# Nanobody side chains at the surface of an antibiotic biosynthesis monooxygenase

The target is an antibiotic biosynthesis monooxygenase from Parachlamydiales.

Target sequence: MFAVIYRGYVKTGCEAYYLECWTTVASYFVEECGALGSTLHKTDEGMWIAYSKWPDKATRDALWSSGKGEANAKLPLHVQEAINGLKLCLEEEKLLPEICMEVLEEIAPRRF

Starting nanobody, numbered sequentially rather than by an antibody scheme: QVQLQESGGGLVQAGGSLRLSCAASGSISNINVVGWYRQAPGKQRELVAVIGITMTAYADSVKGRFTISRDNAKNTVYLQMDSLRPEDTAVYYCNAVEAGIYGPSYWGQGTQVTVSS

Co-folded model of the target and the binder:
Amino acid sequence: MFAVIYRGYVKTGCEAYYLECWTTVASYFVEECGALGSTLHKTDEGMWIAYSKWPDKATRDALWSSGKGEANAKLPLHVQEAINGLKLCLEEEKLLPEICMEVLEEIAPRRF
Amino acid sequence: QVQLQESGGGLVQAGGSLRLSCAASGSISNINVVGWYRQAPGKQRELVAVIGITMTAYADSVKGRFTISRDNAKNTVYLQMDSLRPEDTAVYYCNAVEAGIYGPSYWGQGTQVTVSS
């Protein structure tokens, strides 16, 4: 199982639009692309962090046409547009690389 | 490469109107989302409006007064600003993003809008 962390800072006034774009992309990936869940966080210091799980890295990578986070042209136009909206909302001088991780162990409550 | 040039700023009385233009040139085939931002003296730059192919979005402070639009034949995005207030006084910048979260984005030089009371 593969997990990835995305990190960044959202421009002033972009917070609602960023959340809308993120929700569009994350929902499509879970519903149509085999993603195993995504959670968006904001730290006390103001960093925005997304945590996403996938069956493997190859399943996630198939949705991207390059290492620059460029959307695959086969994604629906509204999803591609939402990805560009995320970029518009991010402070480009504060971009951070993604963190790719192997999931070693997961403990979750069964009473969800 | 994309070059952006804002125009249409100026001095206007409160209640007046201005239309800003953001003209794009160069390799523009990858540009499908454009934003207008503004920065008042001593304040952080803030989003005003966004236009994509299928959508528009506005900051709450400008909703109902500002309209973003595009003319693809001219590679130009417009910001129609009506019912202007002194608090709309700022330098207005357009921002276009190339495809990909980590790819480059482009900013214009800005155009000054001053709204007198």
């Amino acid at each position: 199982m593969f997990a990835v962390i995305y990190r960044g800072y959202v421009k002033t006034g972009c917070e609602a639009y960023y959340l809308e774009c993120w929700t569009t992309v994350a929902s499509y990936f879970v519903e149509e692309c085999g993603a195993l869940g995504s959670t968006l966080h904001k730290t006390d210091e103001g960093m925005w962090i997304a945590y996403s799980k996938w069956p493997d890295k190859a399943t996630r990578d198939a949705l991207w046409s390059s290492g620059k986070g460029e959307a695959n042209a086969k994604l629906p136009l509204h999803v591609q547009e939402a990805i560009n909206g995320l970029k518009l909302c991010l402070e480009e001088e504060k971009l951070l690389p993604e963190i790719c991780m192997e999931v070693l162990e997961e403990i979750a409550p069964r009473r969800f | 490469q994309v070059q952006l040039q804002e125009s249409g700023g100026g001095l206007v009385q409160a209640g007046g109107s201005l239309r800003l233009s953001c003209a794009a040139s160069g390799s523009i085939s990858n540009i499908n989302v454009v934003g207008w931002y503004r920065q008042a003296p001593g304040k952080q730059r803030e989003l005003v409006a966004v236009i994509g192919i299928t959508m528009t979005a506005y900051a709450d402070s400008v909703k109902g007064r500002f309209t973003i639009s595009r003319d693809n034949a001219k590679n130009t995005v417009y910001l129609q600003m009506d019912s202007l207030r002194p608090e709309d006084t700022a330098v207005y910048y357009c921002n276009a993003v190339e495809a990909g979260i980590y790819g480059p984005s482009y900013w214009g030089q800005g155009t000054q809008v001053t709204v007198s009371s």

All structures and effects described here were computed, not measured, and real binding may differ.

## The CDR loops and the target's Tyr17, Lys68 and Glu81

The first candidate put tyrosine in place of the nanobody's Gly35, serine in place of Asn95 and tryptophan in place of Tyr102. The modelled interaction got much weaker. Gly35 and Asn95 had only grazed the target's Leu88, while Tyr102 had lain against its Lys68, backbone hydrogen-bonded to backbone. The new complex could not be modelled reliably, so contacts cannot explain the loss, and the starting design remained the parent for further swaps.

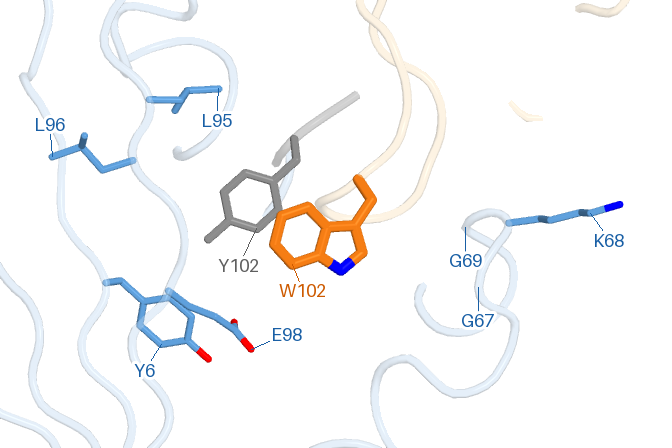
Tryptophan in place of Tyr102 near the target's Gly67, Lys68 and Gly69, with the old side chain gray, the new one orange and target residues blue. Each close-up shows one of several predicted models, with close polar atoms joined by dashes; the text follows the consensus of the predictions, so the two can differ.

Phenylalanine in place of Ala57, arginine in place of Ala99 and glutamate in place of Tyr102 together gave a predicted gain. Ala57, in CDR2, had touched the target's Tyr17, and the larger ring reached its Ala16 as well. In CDR3, Arg99 gave up alanine's contact with the target's Glu70, and Glu102 stayed against its Lys68 without the backbone hydrogen bond. Wider nonpolar contact and an acid near a lysine could each have helped. All three swaps passed into the new parent.

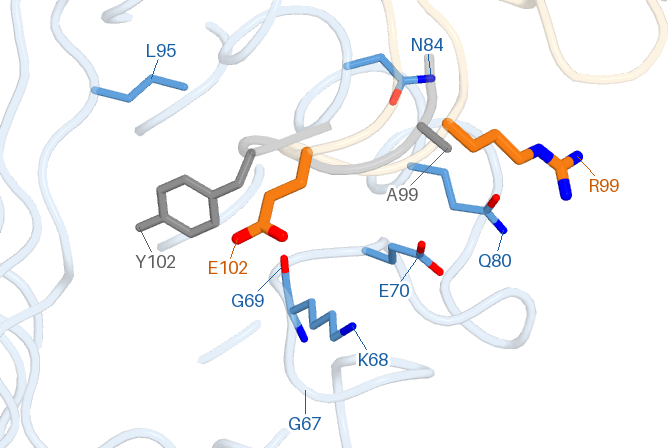
Glutamate in place of Tyr102 and arginine in place of Ala99, with the target's Lys68, Glu70, Gln80 and Asn84.

Glycine in place of Val50, alanine in place of Thr54 and lysine in place of Glu102 were predicted to be severely damaging. Val50 had rested on the target's Tyr17 and Leu88, Thr54 had touched its Leu77 and hydrogen-bonded to its Glu81, and Glu102 had lain beside its Lys68. No dependable binding geometry emerged. Lost packing, a missing hydroxyl and neighbouring positive charges are all possible causes.

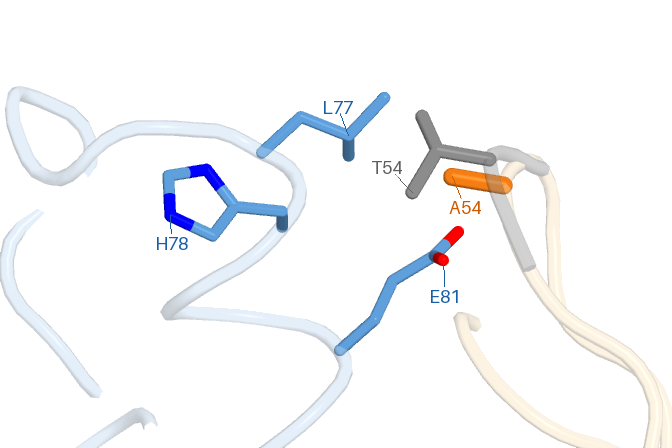
Alanine in place of Thr54, beside the target's Leu77, His78 and Glu81.

Arginine in place of Gly52, on its own, brought a large predicted loss. This CDR2 glycine had just brushed the target's Glu81, so a positive side chain might seem a natural partner, yet the candidate had no reliable placement on the target. The loop may lack room for arginine, or may need a backbone shape that glycine allows.

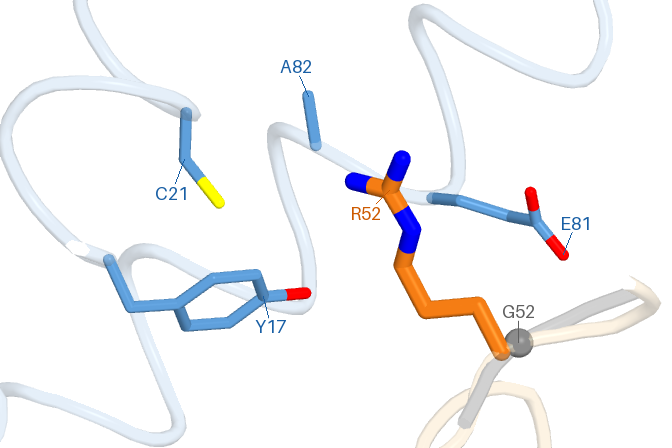
Arginine in place of Gly52, with the target's Tyr17, Cys21, Glu81 and Ala82.

## CDR3 and its neighbours near the target's Trp64, Asn84 and Lys87

With glycine in place of Asn32, valine in place of Ile101 and aspartate in place of Pro104, the modelled interaction got stronger. Position 32, in CDR1, surrendered its hydrogen bond to the target's Asn84. Ile101 had contacted the target's Ile83 and Gly69, whereas Val101 settled against its Trp64 and made a backbone hydrogen bond to its Ser66. Pro104 had hardly touched the target, but Asp104 formed a salt bridge with its Lys68. That charge pair is an appealing explanation, although the swaps were not tested separately. This candidate became the parent.

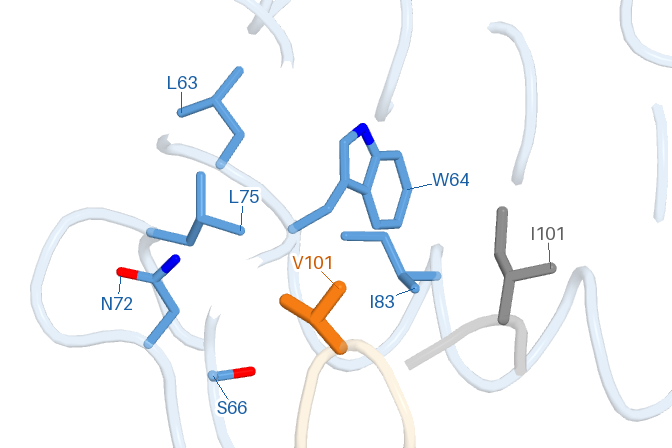
Valine in place of Ile101 near the target's Trp64, Ser66 and Ile83, with the old binder laid onto the new pose.

The next candidate carried aspartate in place of Gly35, lysine in place of Gly100 and alanine in place of Asp104, at a large predicted loss. In the parent, Gly35 lay near the target's Leu88, the Gly100 backbone hydrogen-bonded to its Asn84, and Asp104 paired with its Lys68. Alanine cannot form that salt bridge, and a charge beside leucine could be costly, but the modelled complex was too uncertain to confirm either idea.

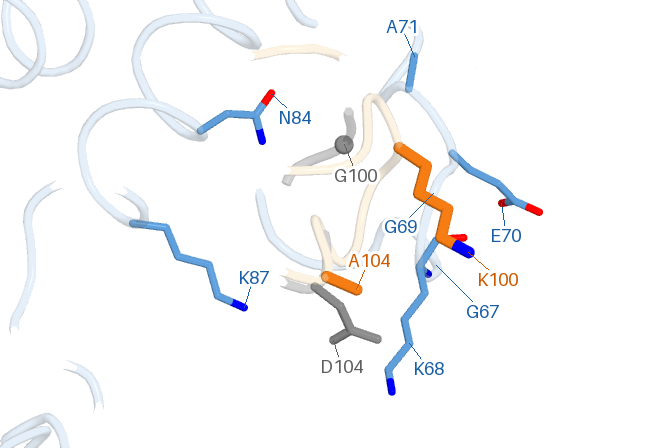
Lysine in place of Gly100 and alanine in place of Asp104 near the target's Lys68, Asn84 and Lys87, with the variant laid onto the parent's pose.

Tyrosine in place of Val34, phenylalanine in place of Gly100 and glutamine in place of Asp104 made the modelled interaction far weaker. Position 34 still only skimmed the target's Leu88. Phe100 leaned on the target's Glu70, and its backbone hydrogen bond moved from the target's Asn84 to Lys87. Neutral Gln104 lost the salt bridge and found no lasting partner. The framework's Leu47 also lost its backbone bond to the target's Thr12, suggesting a disturbance beyond the loop.

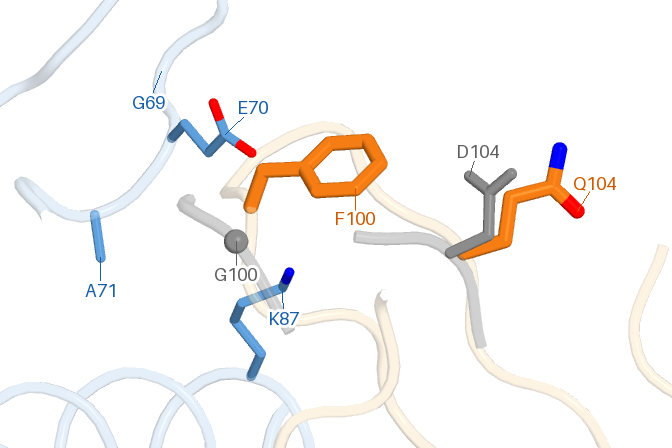
Phenylalanine in place of Gly100 and glutamine in place of Asp104 near the target's Glu70 and Lys87, with the old binder laid onto the new pose.

A predicted loss followed from methionine in place of Phe57, methionine in place of Gly100 and alanine in place of Gly103. Met57 kept contact with the target's Tyr17 but not its Ala16. The backbone hydrogen bonds from position 100 to the target's Asn84 and from position 103 to its Lys87 both disappeared. Glycine adopts backbone angles that other residues find difficult, which may be how CDR3 presented those bonds.

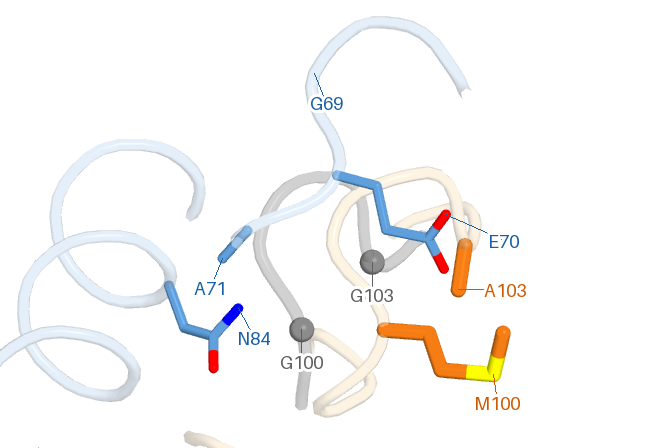
Methionine in place of Gly100 and alanine in place of Gly103, with the target's Gly69, Glu70 and Asn84.

## Nonpolar contacts around the target's Leu77, Tyr17 and Leu88

Serine in place of Thr54 was predicted to be damaging. Serine preserved the hydrogen bonding to the target's Glu81 but no longer touched its Leu77. The two side chains differ by a methyl group, so threonine probably served both neighbours, offering a hydroxyl to the acid and a nonpolar surface to the leucine.

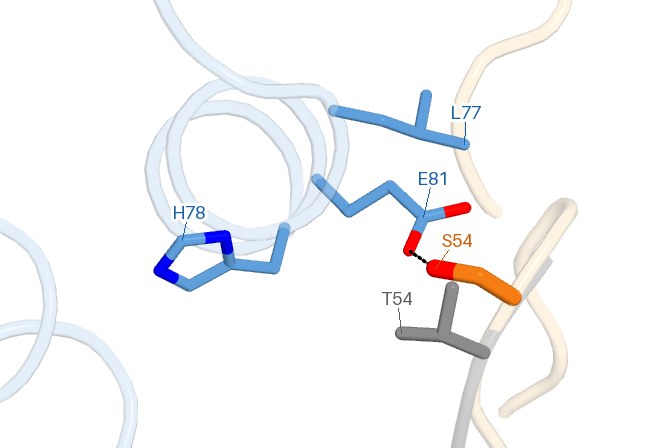
Serine in place of Thr54, beside the target's Leu77, His78 and Glu81.

The modelled interaction got much weaker with serine in place of Phe57, isoleucine in place of Val101 and glycine in place of Asp104. Ser57 reached the target's Tyr17 but not its Ala16. Ile101 touched the target's Trp64 and Ile83 while losing the backbone bond to its Ser66, and Gly104 could not pair with its Lys68. Isoleucine's added contact apparently did not offset these losses.

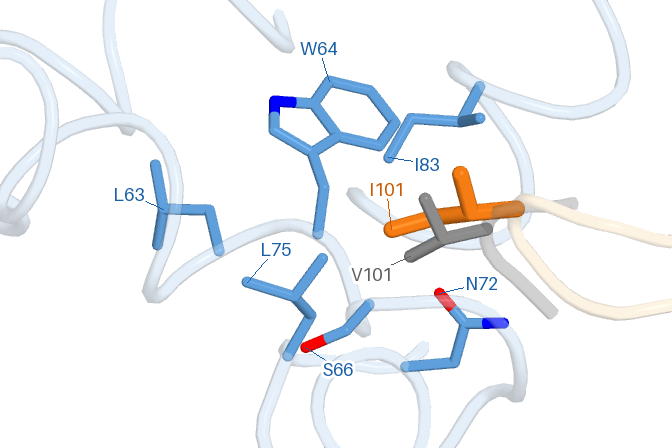
Isoleucine in place of Val101, with the target's Trp64, Ser66 and Ile83.

Alanine in place of Gly35, threonine in place of Arg99 and threonine in place of Val101 produced a large predicted loss. Ala35 made fuller contact with the target's Leu88, and position 99 remained peripheral. Thr101, similar to valine in shape but more polar, left the target's Trp64 and Ser66. In the framework, Tyr37 lost its hydrogen bond to the target's Leu88 backbone, and Leu47 lost its bond to the target's Thr12. Even a methyl at position 35 may have nudged the framework away, though the other swaps could also be responsible.

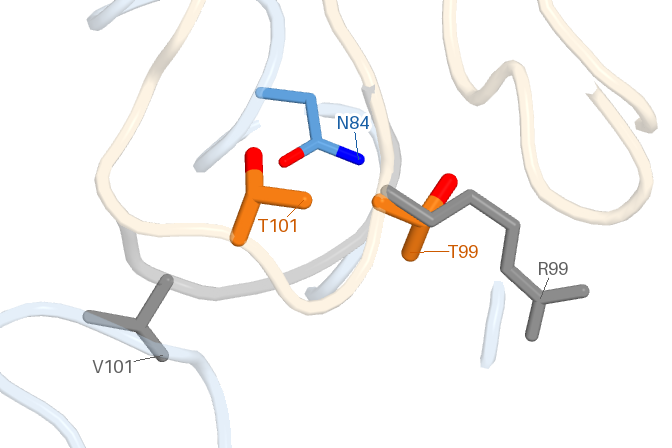
Threonine in place of both Val101 and Arg99 near the target's Asn84, with the old binder laid onto the new pose.

Histidine in place of Gly32, valine in place of Gly35 and tyrosine in place of Val50 were predicted to be highly damaging. Gly32 had lightly touched the target's Glu81 and Asn84, Gly35 had grazed its Leu88, and Val50 had fitted against its Tyr17 and Leu88. Every swap added bulk, so crowding is plausible, but there was no trustworthy complex in which to check.

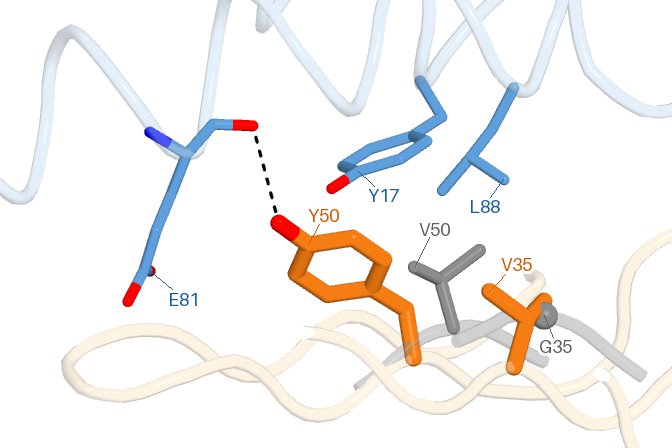
Tyrosine in place of Val50 and valine in place of Gly35, with the target's Tyr17, Glu81 and Leu88.

Arginine in place of Gly32 alone weakened the modelled interaction sharply. Unlike glycine, it reached the target's Leu77 and hydrogen-bonded to its Gln80. Meanwhile the nanobody's Val33 lost contact with the target's Leu88, and the nanobody's Glu98 lost a backbone bond to the target's Asn84. The new contacts seem to have come at the expense of more useful ones.

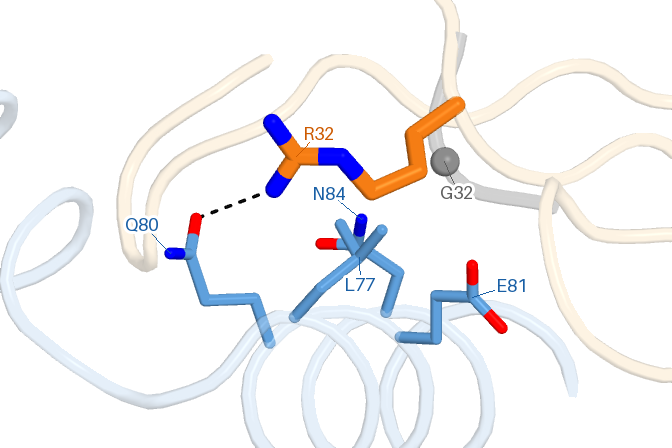
Arginine in place of Gly32, with the target's Leu77, Gln80, Glu81 and Asn84.

Serine in place of Phe57, this time by itself, gave a predicted loss. Contact with the target's Tyr17 survived, but contact with its Ala16 did not, and the nanobody's Val50 slipped off the target's Leu88. This supports a role for the ring in covering that patch. The loss was milder than when Val101 and Asp104 were also replaced, suggesting that one or both of those mattered too.

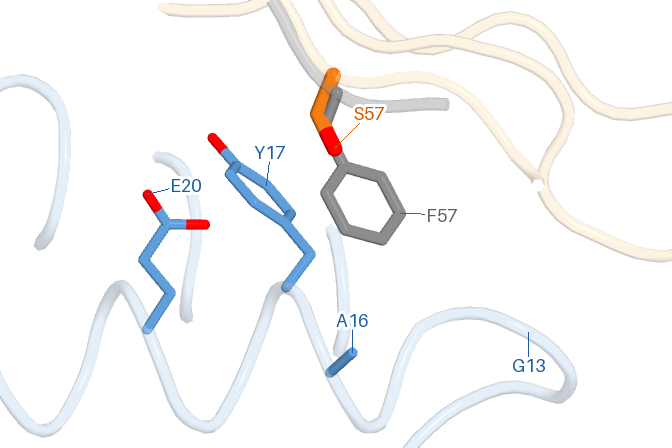
Serine in place of Phe57, with the target's Gly13, Ala16, Tyr17 and Glu20.

Aspartate in place of Gly32, isoleucine in place of Val33 and alanine in place of Val50 led to a large predicted loss. Asp32 hydrogen-bonded to the target's Asn84 but brought negative charge close to its Glu81. Ile33 kept valine's contacts with the target's Asn84 and Leu88, while Ala50 scarcely reached its Tyr17 and Leu88. The nanobody's Gly100 and Gly103 lost their backbone bonds as well. Charge repulsion and thinner packing may both have contributed.

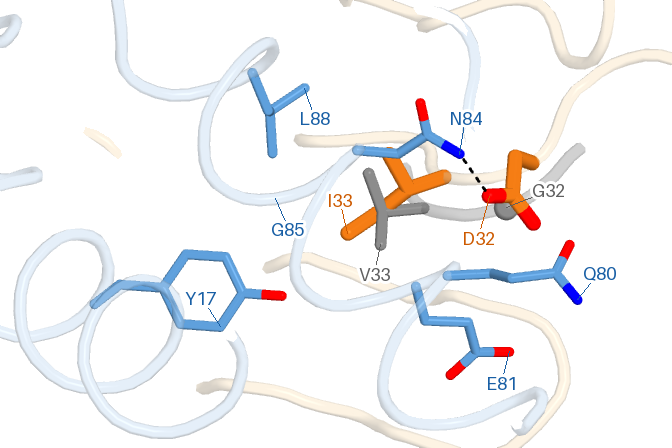
Isoleucine in place of Val33 and aspartate in place of Gly32, with the target's Glu81, Asn84 and Leu88.

## The base of CDR3 and the target's Glu92

Leucine in place of Ser105 was predicted to be advantageous. Serine had hydrogen-bonded to the target's Glu92. Leucine instead lay against the target's Lys87 and Glu92, and the nanobody's Asn95 gained firmer contact with the target's Leu88. Lysine and glutamate have nonpolar carbons beneath their charged tips, and covering these may have been worth more than the hydrogen bond. The swap was kept.

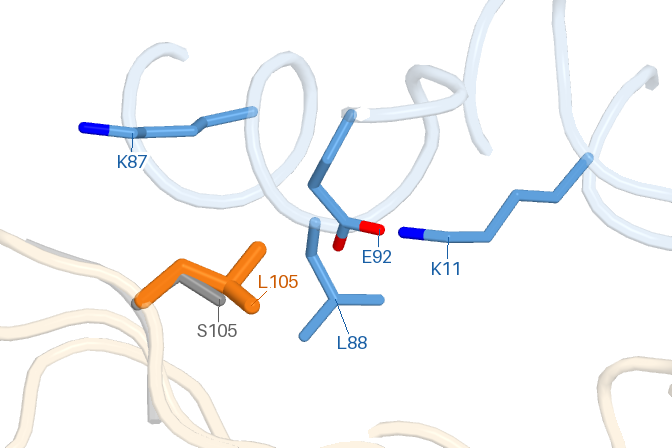
Leucine in place of Ser105, with the target's Lys11, Lys87, Leu88 and Glu92.

## The whole interface

The Leu105 candidate was the best overall, with a confidently modelled interface and a large predicted gain over the start. It also carried Gly32, Phe57, Arg99, Val101, Glu102 and Asp104 from earlier parents.

Final nanobody: QVQLQESGGGLVQAGGSLRLSCAASGSISNIGVVGWYRQAPGKQRELVAVIGITMTFYADSVKGRFTISRDNAKNTVYLQMDSLRPEDTAVYYCNAVERGVEGDLYWGQGTQVTVSS

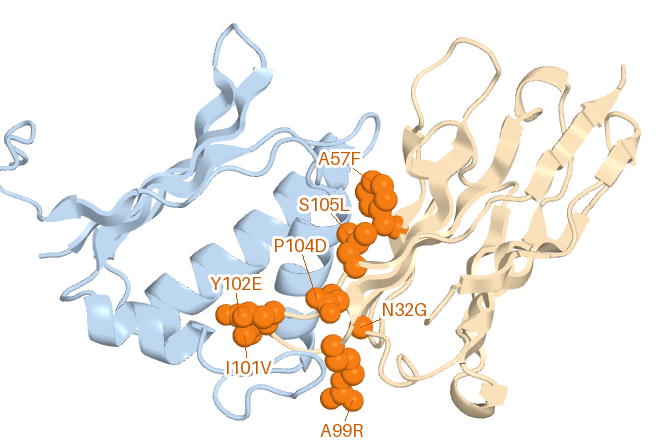
The whole final complex, with the target pale blue, the binder pale orange and the side chains that differ from the start as orange spheres.

The predictions favor nonpolar cover for the target's Ala16, Tyr17 and Leu88, supplied by the nanobody's Val33, Val50, Met55, Val97 and an aromatic ring at 57. The target's Leu77 and Glu81 suit a threonine at nanobody position 54, which has both methyl and hydroxyl. Leucine is favored over serine at 105, against the target's Lys87 and Glu92. Framework residues Tyr37, Gln44, Leu47 and Trp107, none of them varied, add hydrogen bonds to the target's Thr12, Leu88 and Glu92.

In CDR3, the predictions favor glycines at 100 and 103 for backbone bonds to the target's Asn84 and Lys87, and valine at 101 against its Trp64, although these positions were only changed in combination. Acids at 102 and 104 are less certain, since neither held a steady contact with the target's Lys68 in the final model.

The clearest swaps to avoid, each predicted to be damaging alone, are arginine at nanobody position 32 or 52 and serine at 54 or 57. With less certainty, the predictions also favor keeping glycine at 35, valine at 50 and negative charge away from the target's Glu81.